# Side-chain swaps in a nanobody against a putative membrane protein from Microvirga

Target, the Microvirga putative membrane protein: MTDRSLRLGRISLAACLALLAASAQALGQSHPMTLRMACAQARALVATQGAIVLSTSPFTYDRYVGAYGYCALGEIATPAWVPTADVAECPVGYRCLGRNVPSRN

Starting binder, a nanobody of 118 residues: QWQLVESGGGLVQAGGSLRLSCTASGFTSNNYVFGWYRQTAGNEREWVAFIDSGGSTIYADSVKGRFTISRDNAKNTVYLQMNSLKPEDTAVYYCAAVELDGGPIVHWGQGTPVTVSS

A model of the two together, with the target as the first chain:
């Protein structure tokens, strides 16, 4: 069984680039909506995908990862919370942020 | 030790139905999220449906209205009823069980192939 989500070391497959599933998943289906799932389901979804784009409202979405290895070199995995149907701040995993990310405001 | 065994896959004509089963053993509680994934040749494994310990379900858009996930906690078994099958549903279907206590730990089954002929 191939389990890309559990590799902590660098995966040398070009599949990591093709598997920034945010782009491909967005083309093939809508992003899973965290407000329509339980926190347990959202946590399980991130853990099993390794990296996934989730909608957190009708107008907002971001990429969430289950482990540090899914972030690009020069990024830091930062703990992330999302609203879900049963919990306002569900700890789904991490967002990848650059070490010197310019201010977003 | 954990084991997940899928069954129920096979060949079916478009418009037909199949019921997949996944039985888990080695669990000491039922505090797990069960899910079904599928993988087509040349593509990444994609999620299909999830069911939590309380019975709440989510479905991928591509299967909503056609597939139903259910679980029997007494038997540690999760089911996927697949109706109105289409050729694009052809894939290897994998069961997953996710432990959430501590940190998420994912257990995968071996997969069961499903072929939908046109």
């Amino acid at each position: 069984m191939t389990d890309r989500s559990l590799r902590l070391g660098r995966i040398s497959l070009a599949a990591c680039l093709a598997l920034l599933a945010a782009s491909a998943q967005a083309l093939g289906q809508s992003h899973p909506m965290t407000l329509r799932m339980a926190c347990a389901q959202a946590r399980a979804l991130v853990a099993t995908q390794g990296a996934i784009v989730l909608s957190t409202s009708p107008f907002t979405y971001d990429r969430y990862v289950g482990a540090y290895g899914y972030c690009a070199l020069g990024e830091i995995a930062t703990p992330a919370w999302v609203p879900t149907a049963d919990v306002a701040e569900c700890p789904v995993g991490y967002r990848c942020l650059g070490r010197n990310v310019p201010s977003r405001n | 030790q954990w084991q997940l065994v899928e069954s129920g896959g096979g060949l079916v004509q478009a418009g037909g139905s199949l019921r997949l089963s996944c039985t888990a053993s080695g669990f000491t509680s039922n505090n797990y999220v069960f899910g079904w994934y599928r993988q087509t040749a040349g593509n990444e494994r994609e999620w299909v449906a999830f069911i939590d310990s309380g019975g709440s379900t989510i479905y991928a858009d591509s299967v909503k209205g056609r597939f139903t996930i259910s679980r029997d906690n007494a038997k540690n078994t999760v089911y996927l009823q697949m109706n109105s099958l289409k050729p694009e549903d052809t894939a290897v279907y994998y069961c997953a069980a996710v432990e959430l206590d501590g940190g998420p730990i994912v257990h995968w089954g071996q997969g069961t192939p499903v072929t939908v002929s046109s």

The site centred on a helical stretch of the target, where Ala40, Ala44, Leu45 and Ala47 offered nonpolar surface among the polar Gln41, Arg43, Thr48 and Gln49. The target loop residues Pro32 and Met37 extended it. The starting binder met this site with all three complementarity-determining regions (CDRs) and part of its framework. Residues were numbered sequentially along each chain, without an antibody numbering scheme.

All structures and binding effects were predicted by computation, and none was measured. At each step, a script made one or two swaps in the parent sequence, meaning the best design up to that point, and the variant was compared with that parent.

## The CDRs over the target helix

In step 1, engineering p.Leu100Val into the parent sequence loosened predicted binding. Binder Leu100, in CDR3, had rested against target Ala40 and Arg43 and shared a backbone hydrogen bond with Arg43. Valine is shorter and branches closer to the backbone, so it may have reached this surface less well, although the variant could not be placed reliably. Leucine was retained.

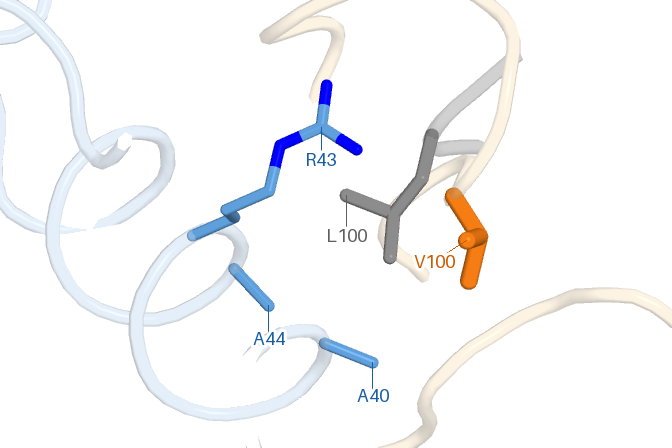
The p.Leu100Val swap, with the old side chain in gray, the new one in orange, and target Ala40, Arg43 and Ala44 in blue. Only one of the repeated predictions is pictured each time, with dashes for its possible hydrogen bonds; the discussion ignores those that don't recur across predictions.

Following p.Val98Leu and p.Val106Thr in step 2, computed affinity decreased relative to the parent sequence. In the binder's CDR3, Val98 had touched target Ala44, and Val106 had covered target Ala47 and Thr48. One swap added bulk and the other a hydroxyl group, but their effects could not be separated and the new contacts were uncertain. Neither was kept.

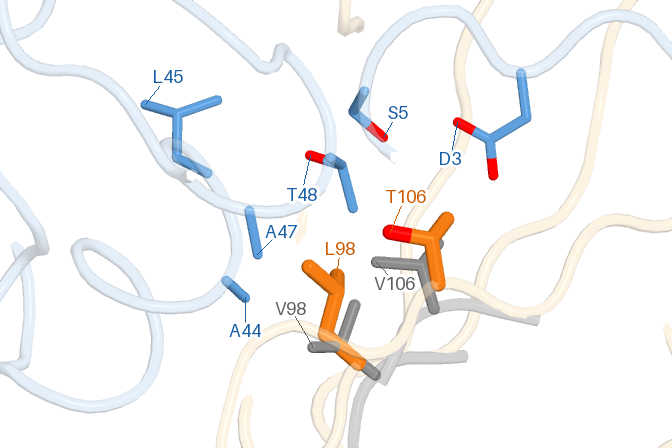
The p.Val98Leu and p.Val106Thr swaps near target Ala44, Leu45, Ala47 and Thr48.

The p.Val33Trp variant of step 3 was predicted to lose affinity and was dropped. Binder Val33, in CDR1, had fitted against target Ala40 and Ala44. Alanines let a partner approach a helix closely, so an indole ring may have been too large, though no dependable complex was obtained to confirm this.

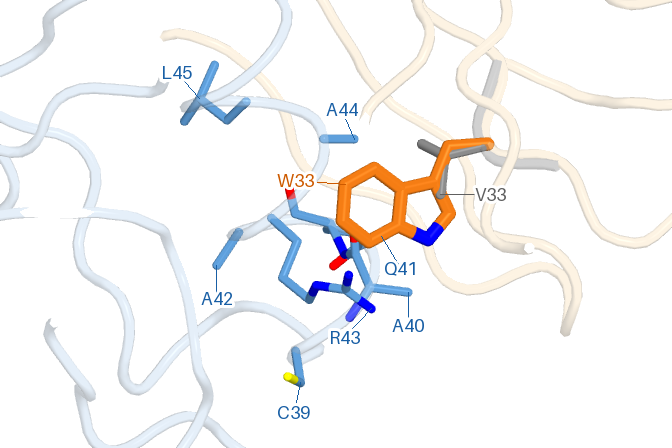
The p.Val33Trp swap near target Ala40, Gln41, Arg43 and Ala44.

Step 4 combined p.Phe50Trp with p.Pro104Leu, and the variant was expected to bind less avidly than the parent sequence. Binder Phe50, in CDR2, had lain against target Ala44 and Leu45, while Pro104, in CDR3, had met target Ala47. The variant's binding mode was unresolved. The larger ring, the loss of proline's rigidity or both could have been responsible, and the pair was discarded.

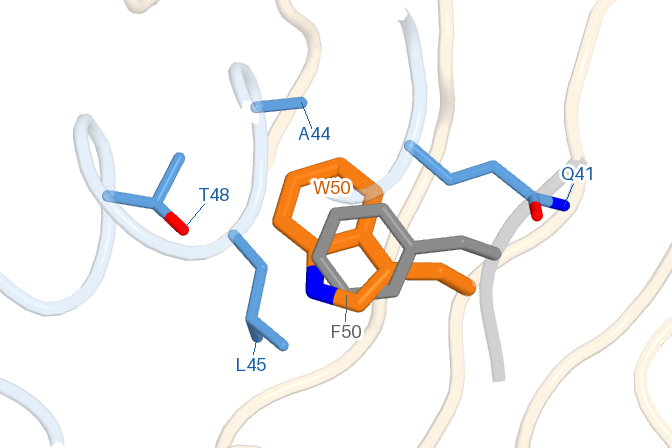
The p.Phe50Trp swap beside target Gln41, Ala44, Leu45 and Thr48.

Introduced in step 5, p.Glu99Arg weakened modelled binding and was not kept. Binder Glu99, in CDR3, had made no persistent contact with the target, and the variant had no well-defined placement. The contacts therefore did not explain the cost of this charge reversal.

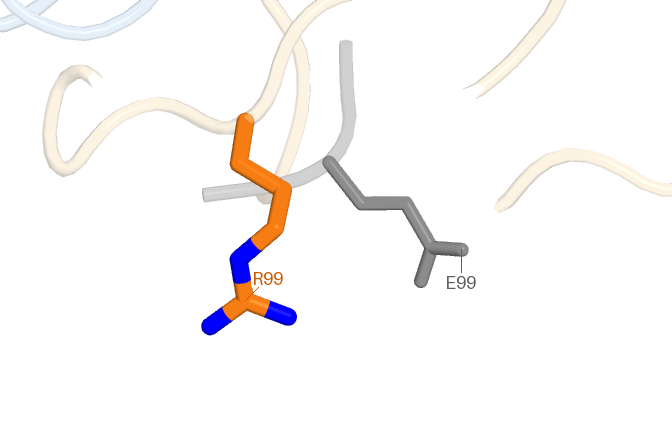
The p.Glu99Arg swap, with no target residue near enough to be drawn.

After p.Val106Trp in step 6, predicted affinity fell below that of the parent sequence. The binder's compact Val106 had sat on target Ala47 and Thr48, whereas the contacts of tryptophan could not be assigned. A much larger side chain plausibly kept CDR3 from settling against the helix, and valine stayed.

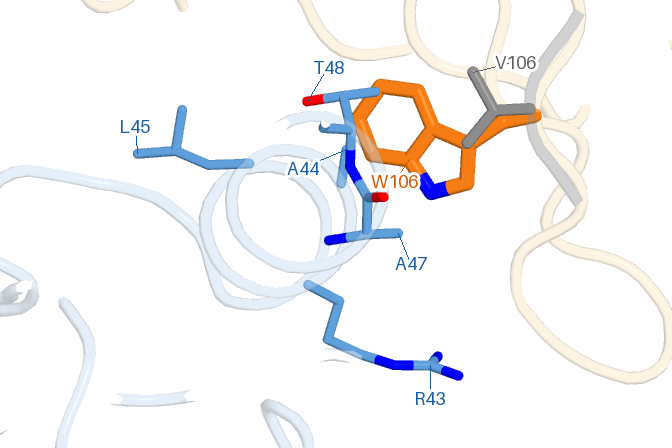
The p.Val106Trp swap near target Ala44, Ala47 and Thr48.

In step 7, the p.Phe50Arg variant lost computed affinity and was set aside. Binder Phe50 had covered target Ala44 and Leu45, whose side chains offer no partner for a charge. No trustworthy arrangement emerged for the variant, but stripping water from arginine to bury it against these residues would probably have been costly.

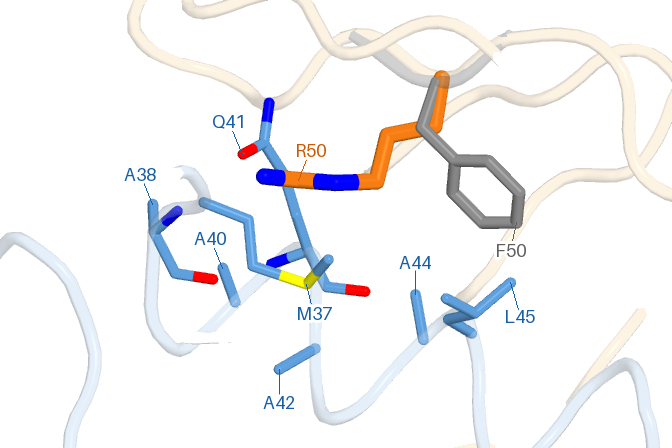
The p.Phe50Arg swap near target Met37, Gln41, Ala44 and Leu45.

The p.Val98Tyr variant of step 8 was predicted to bind less avidly than the parent sequence. Binder Val98 had contacted target Ala44, and the position of the tyrosine remained uncertain. Together with the leucine tried in step 2, this suggested limited room over Ala44, although only tyrosine was tested alone. The parent was unchanged.

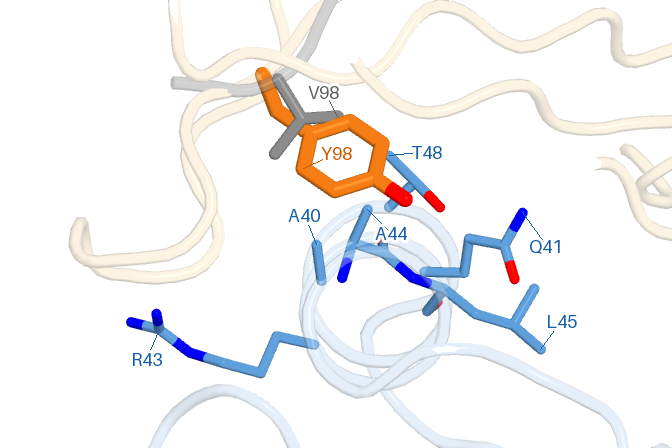
The p.Val98Tyr swap near target Ala40, Arg43, Ala44 and Thr48.

Engineered together in step 9, p.Leu100Asp and p.Val106Ile loosened predicted binding, and both were rejected. The first put a short, charged side chain where binder Leu100 had met target Ala40 and Arg43. The second added a carbon beside target Ala47 and Thr48. The complex was not modelled reliably, and this step could not apportion the loss between them.

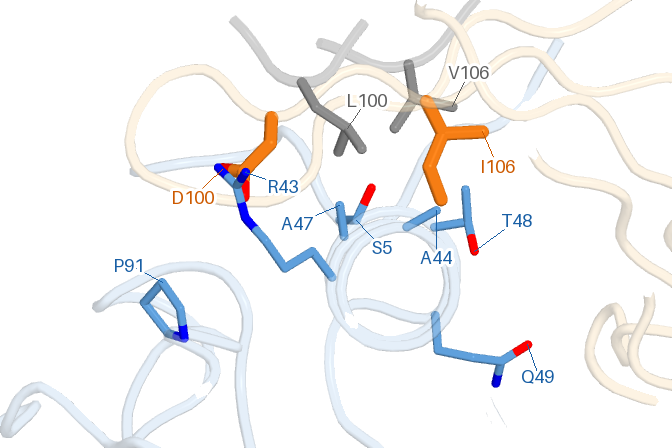
The p.Leu100Asp and p.Val106Ile swaps near target Arg43, Ala44, Ala47 and Thr48.

With p.Leu100Arg in step 10, modelled affinity decreased against the parent sequence, so the binder kept its leucine. The swap brought a positive charge to a position that had touched target Ala40 and the positively charged Arg43. Repulsion and poorer nonpolar packing were reasonable inferences, though the new contacts were undetermined.

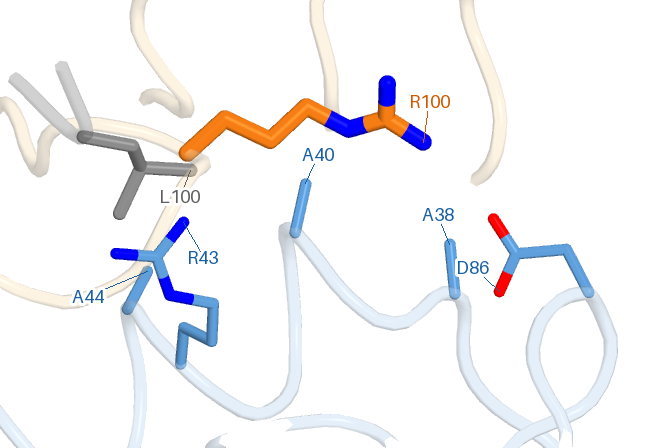
The p.Leu100Arg swap near target Ala40, Arg43, Ala44 and Asp86.

The p.Asp52Asn variant of step 11 was expected to lose affinity and was not carried forward. Binder Asp52, in CDR2, had lain against target Gln41. Asparagine is similar in size but neutral, and may have made a weaker partner for the glutamine amide. Without a credible structure for the variant, that explanation remained tentative.

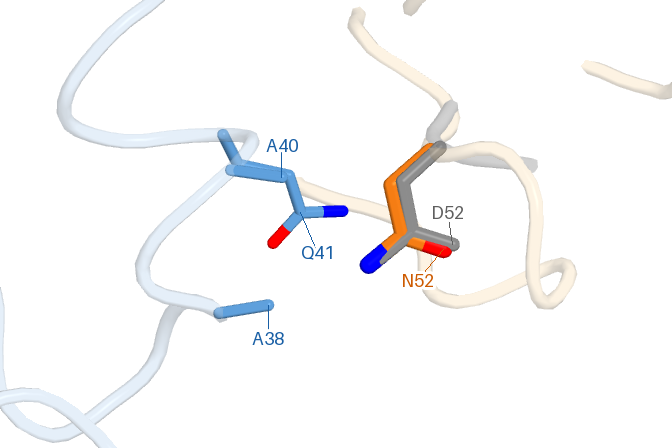
The p.Asp52Asn swap near target Ala38, Ala40 and Gln41.

In step 12, the p.Val106Tyr variant was computed to bind less avidly than the parent sequence and was discarded. Binder Val106 had covered target Ala47 and Thr48, and no secure placement was found with tyrosine. As with tryptophan, an aromatic ring appeared to suit this end of the helix less well than a small aliphatic group.

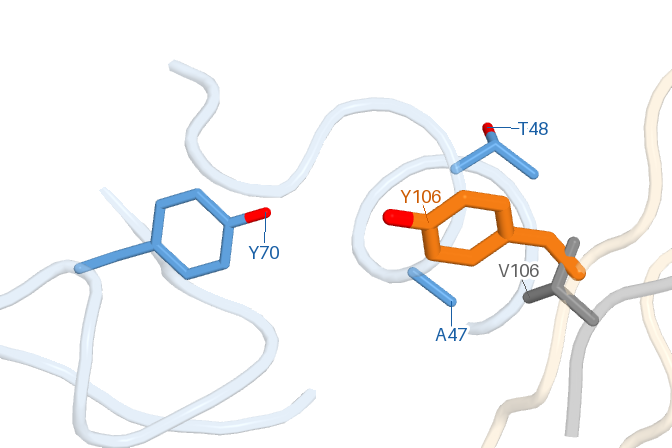
The p.Val106Tyr swap beside target Ala47, Thr48 and Tyr70.

## CDR2 and CDR1 along target Ala40 to Leu45

Engineered into the parent sequence in step 13, p.Phe50Met greatly tightened predicted binding. Binder Met50 contacted target Ala44 and Leu45, as phenylalanine had, and binder framework residue Arg45 gained a backbone hydrogen bond with target Gln49. Methionine is slimmer and more flexible than phenylalanine or tryptophan and lacks arginine's charge. It may therefore have preserved the nonpolar packing while letting the framework settle closer. This variant became the parent sequence.

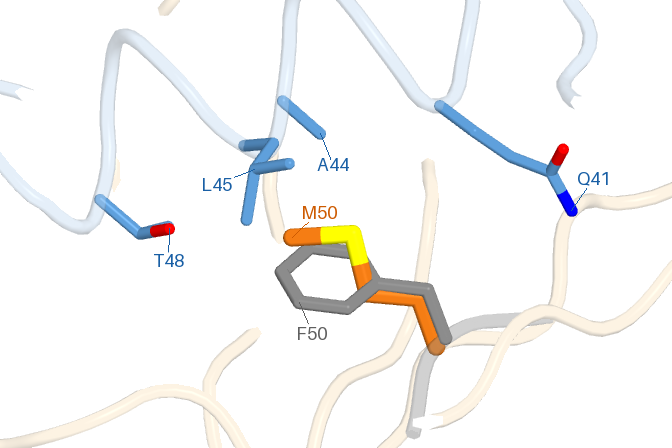
The p.Phe50Met swap beside target Gln41, Ala44, Leu45 and Thr48.

Following p.Asn31Tyr in step 14, computed affinity increased over that of the new parent. Binder Asn31, in CDR1, had lacked a lasting contact, whereas tyrosine reached target Ala40. Binder Gly102 also gained a backbone hydrogen bond with target Arg43. The ring probably extended the covered surface and may have steadied CDR3. Tyr31 was carried forward with Met50.

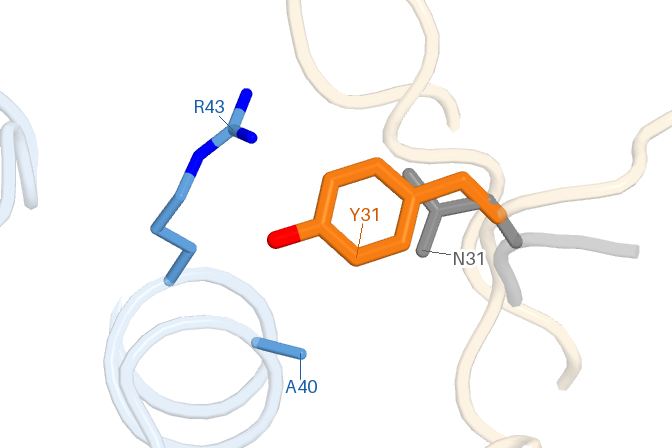
The p.Asn31Tyr swap beside target Ala40 and Arg43.

## CDR3 and CDR2 at target Ala47, Arg43 and Met37

The p.Pro104Gln variant of step 15 suffered a large loss of predicted affinity. Binder Pro104 had rested on target Ala47, and the variant could not be positioned with confidence. Proline supplies a small nonpolar surface and restricts the backbone, and a flexible, polar glutamine may have given up both benefits. Proline was retained.

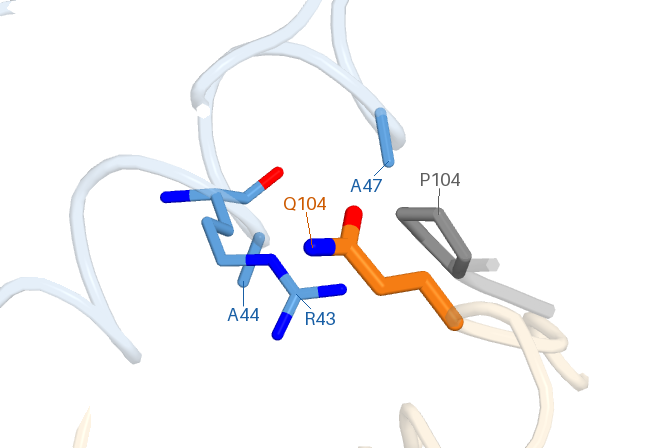
The p.Pro104Gln swap near target Arg43, Ala44 and Ala47.

Step 16 tested p.Leu100Asp alone, and the variant was expected to bind far less avidly than the parent sequence. Binder Asp100 kept the backbone hydrogen bond with target Arg43 but lost leucine's packing against Ala40 and Arg43. Binder Tyr31 and Pro104 also parted from target Ala40 and Ala47, respectively, and binder Gly102 lost its hydrogen bond. Leucine's nonpolar bulk thus seemed to support the surrounding interface in a way that a charge opposite to the arginine's could not. The swap was rejected.

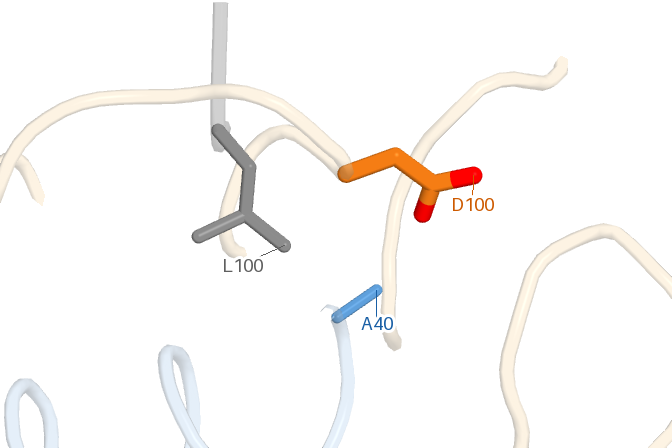
The p.Leu100Asp swap near target Ala40.

Introduced together in step 17, p.Ile58Leu and p.Gly103Pro tightened modelled binding, and both were kept. Binder Leu58, in CDR2, touched target Met37 and Gln41 just as isoleucine had. In CDR3, Gly103 had only grazed target Arg43, and proline made no sustained contact. The contacts did not account for the gain. A better leucine fit or a stiffer loop was possible, but neither swap was tested alone.

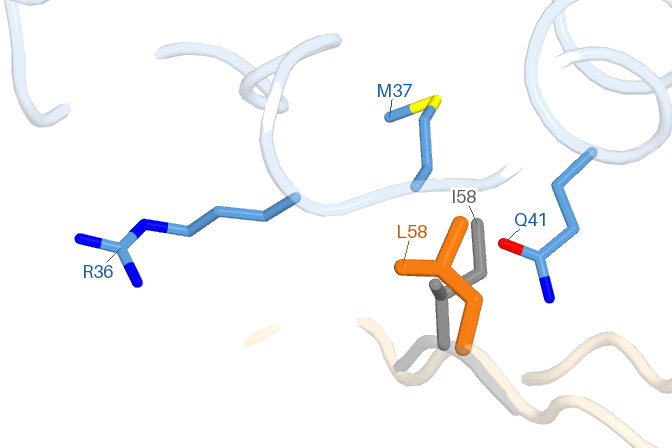
The p.Ile58Leu swap beside target Arg36, Met37 and Gln41.

## The interface as a whole

The best design carried p.Asn31Tyr, p.Phe50Met, p.Ile58Leu and p.Gly103Pro. It was predicted to bind far better than the starting nanobody, and its interface was modelled with confidence.

Final sequence: QWQLVESGGGLVQAGGSLRLSCTASGFTSNYYVFGWYRQTAGNEREWVAMIDSGGSTLYADSVKGRFTISRDNAKNTVYLQMNSLKPEDTAVYYCAAVELDGPPIVHWGQGTPVTVSS

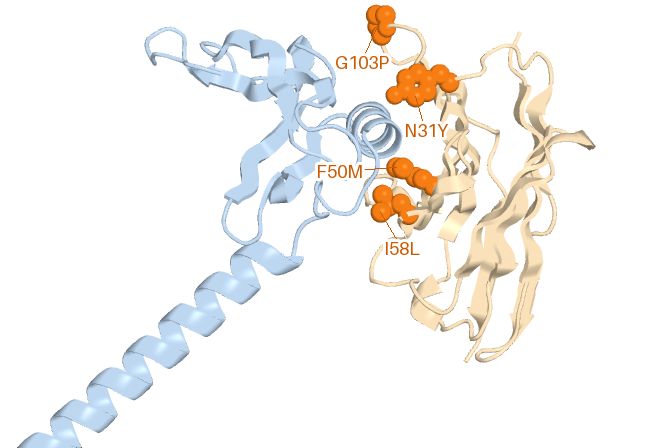
The whole final complex, with the target in pale blue, the binder in pale orange and the side chains that differ from the start as orange spheres.

The predictions favored a binder that covered the target's alanine-rich helix with nonpolar side chains of modest size. Binder Val33 and Val98 lay over target Ala44, Leu100 over Ala40 and Arg43, and Pro104 and Val106 over Ala47. The largest gain came from flexible Met50 against target Ala44 and Leu45. An added aromatic ring helped at binder position 31, which had no steady contact to disrupt, while Leu58 and Pro103 were supported only as a pair.

Hydrogen bonds surrounded this core in the final model. Target Gln41 paired with binder Asp52 and Ser56, and target Arg43 with binder Leu100 and Gly102. In the binder framework, Tyr37 bonded to target Thr48, which Trp108 also touched, and Arg45 and Trp47 bonded to target Gln49, although no framework position was varied.

The predictions disfavored aromatic bulk at binder positions 33, 98 and 106, arginine at 50, a shorter or charged residue at 100, and glutamine in place of Pro104. They also favored keeping Asp52 over asparagine and Glu99 over arginine, the latter for reasons the contacts did not reveal.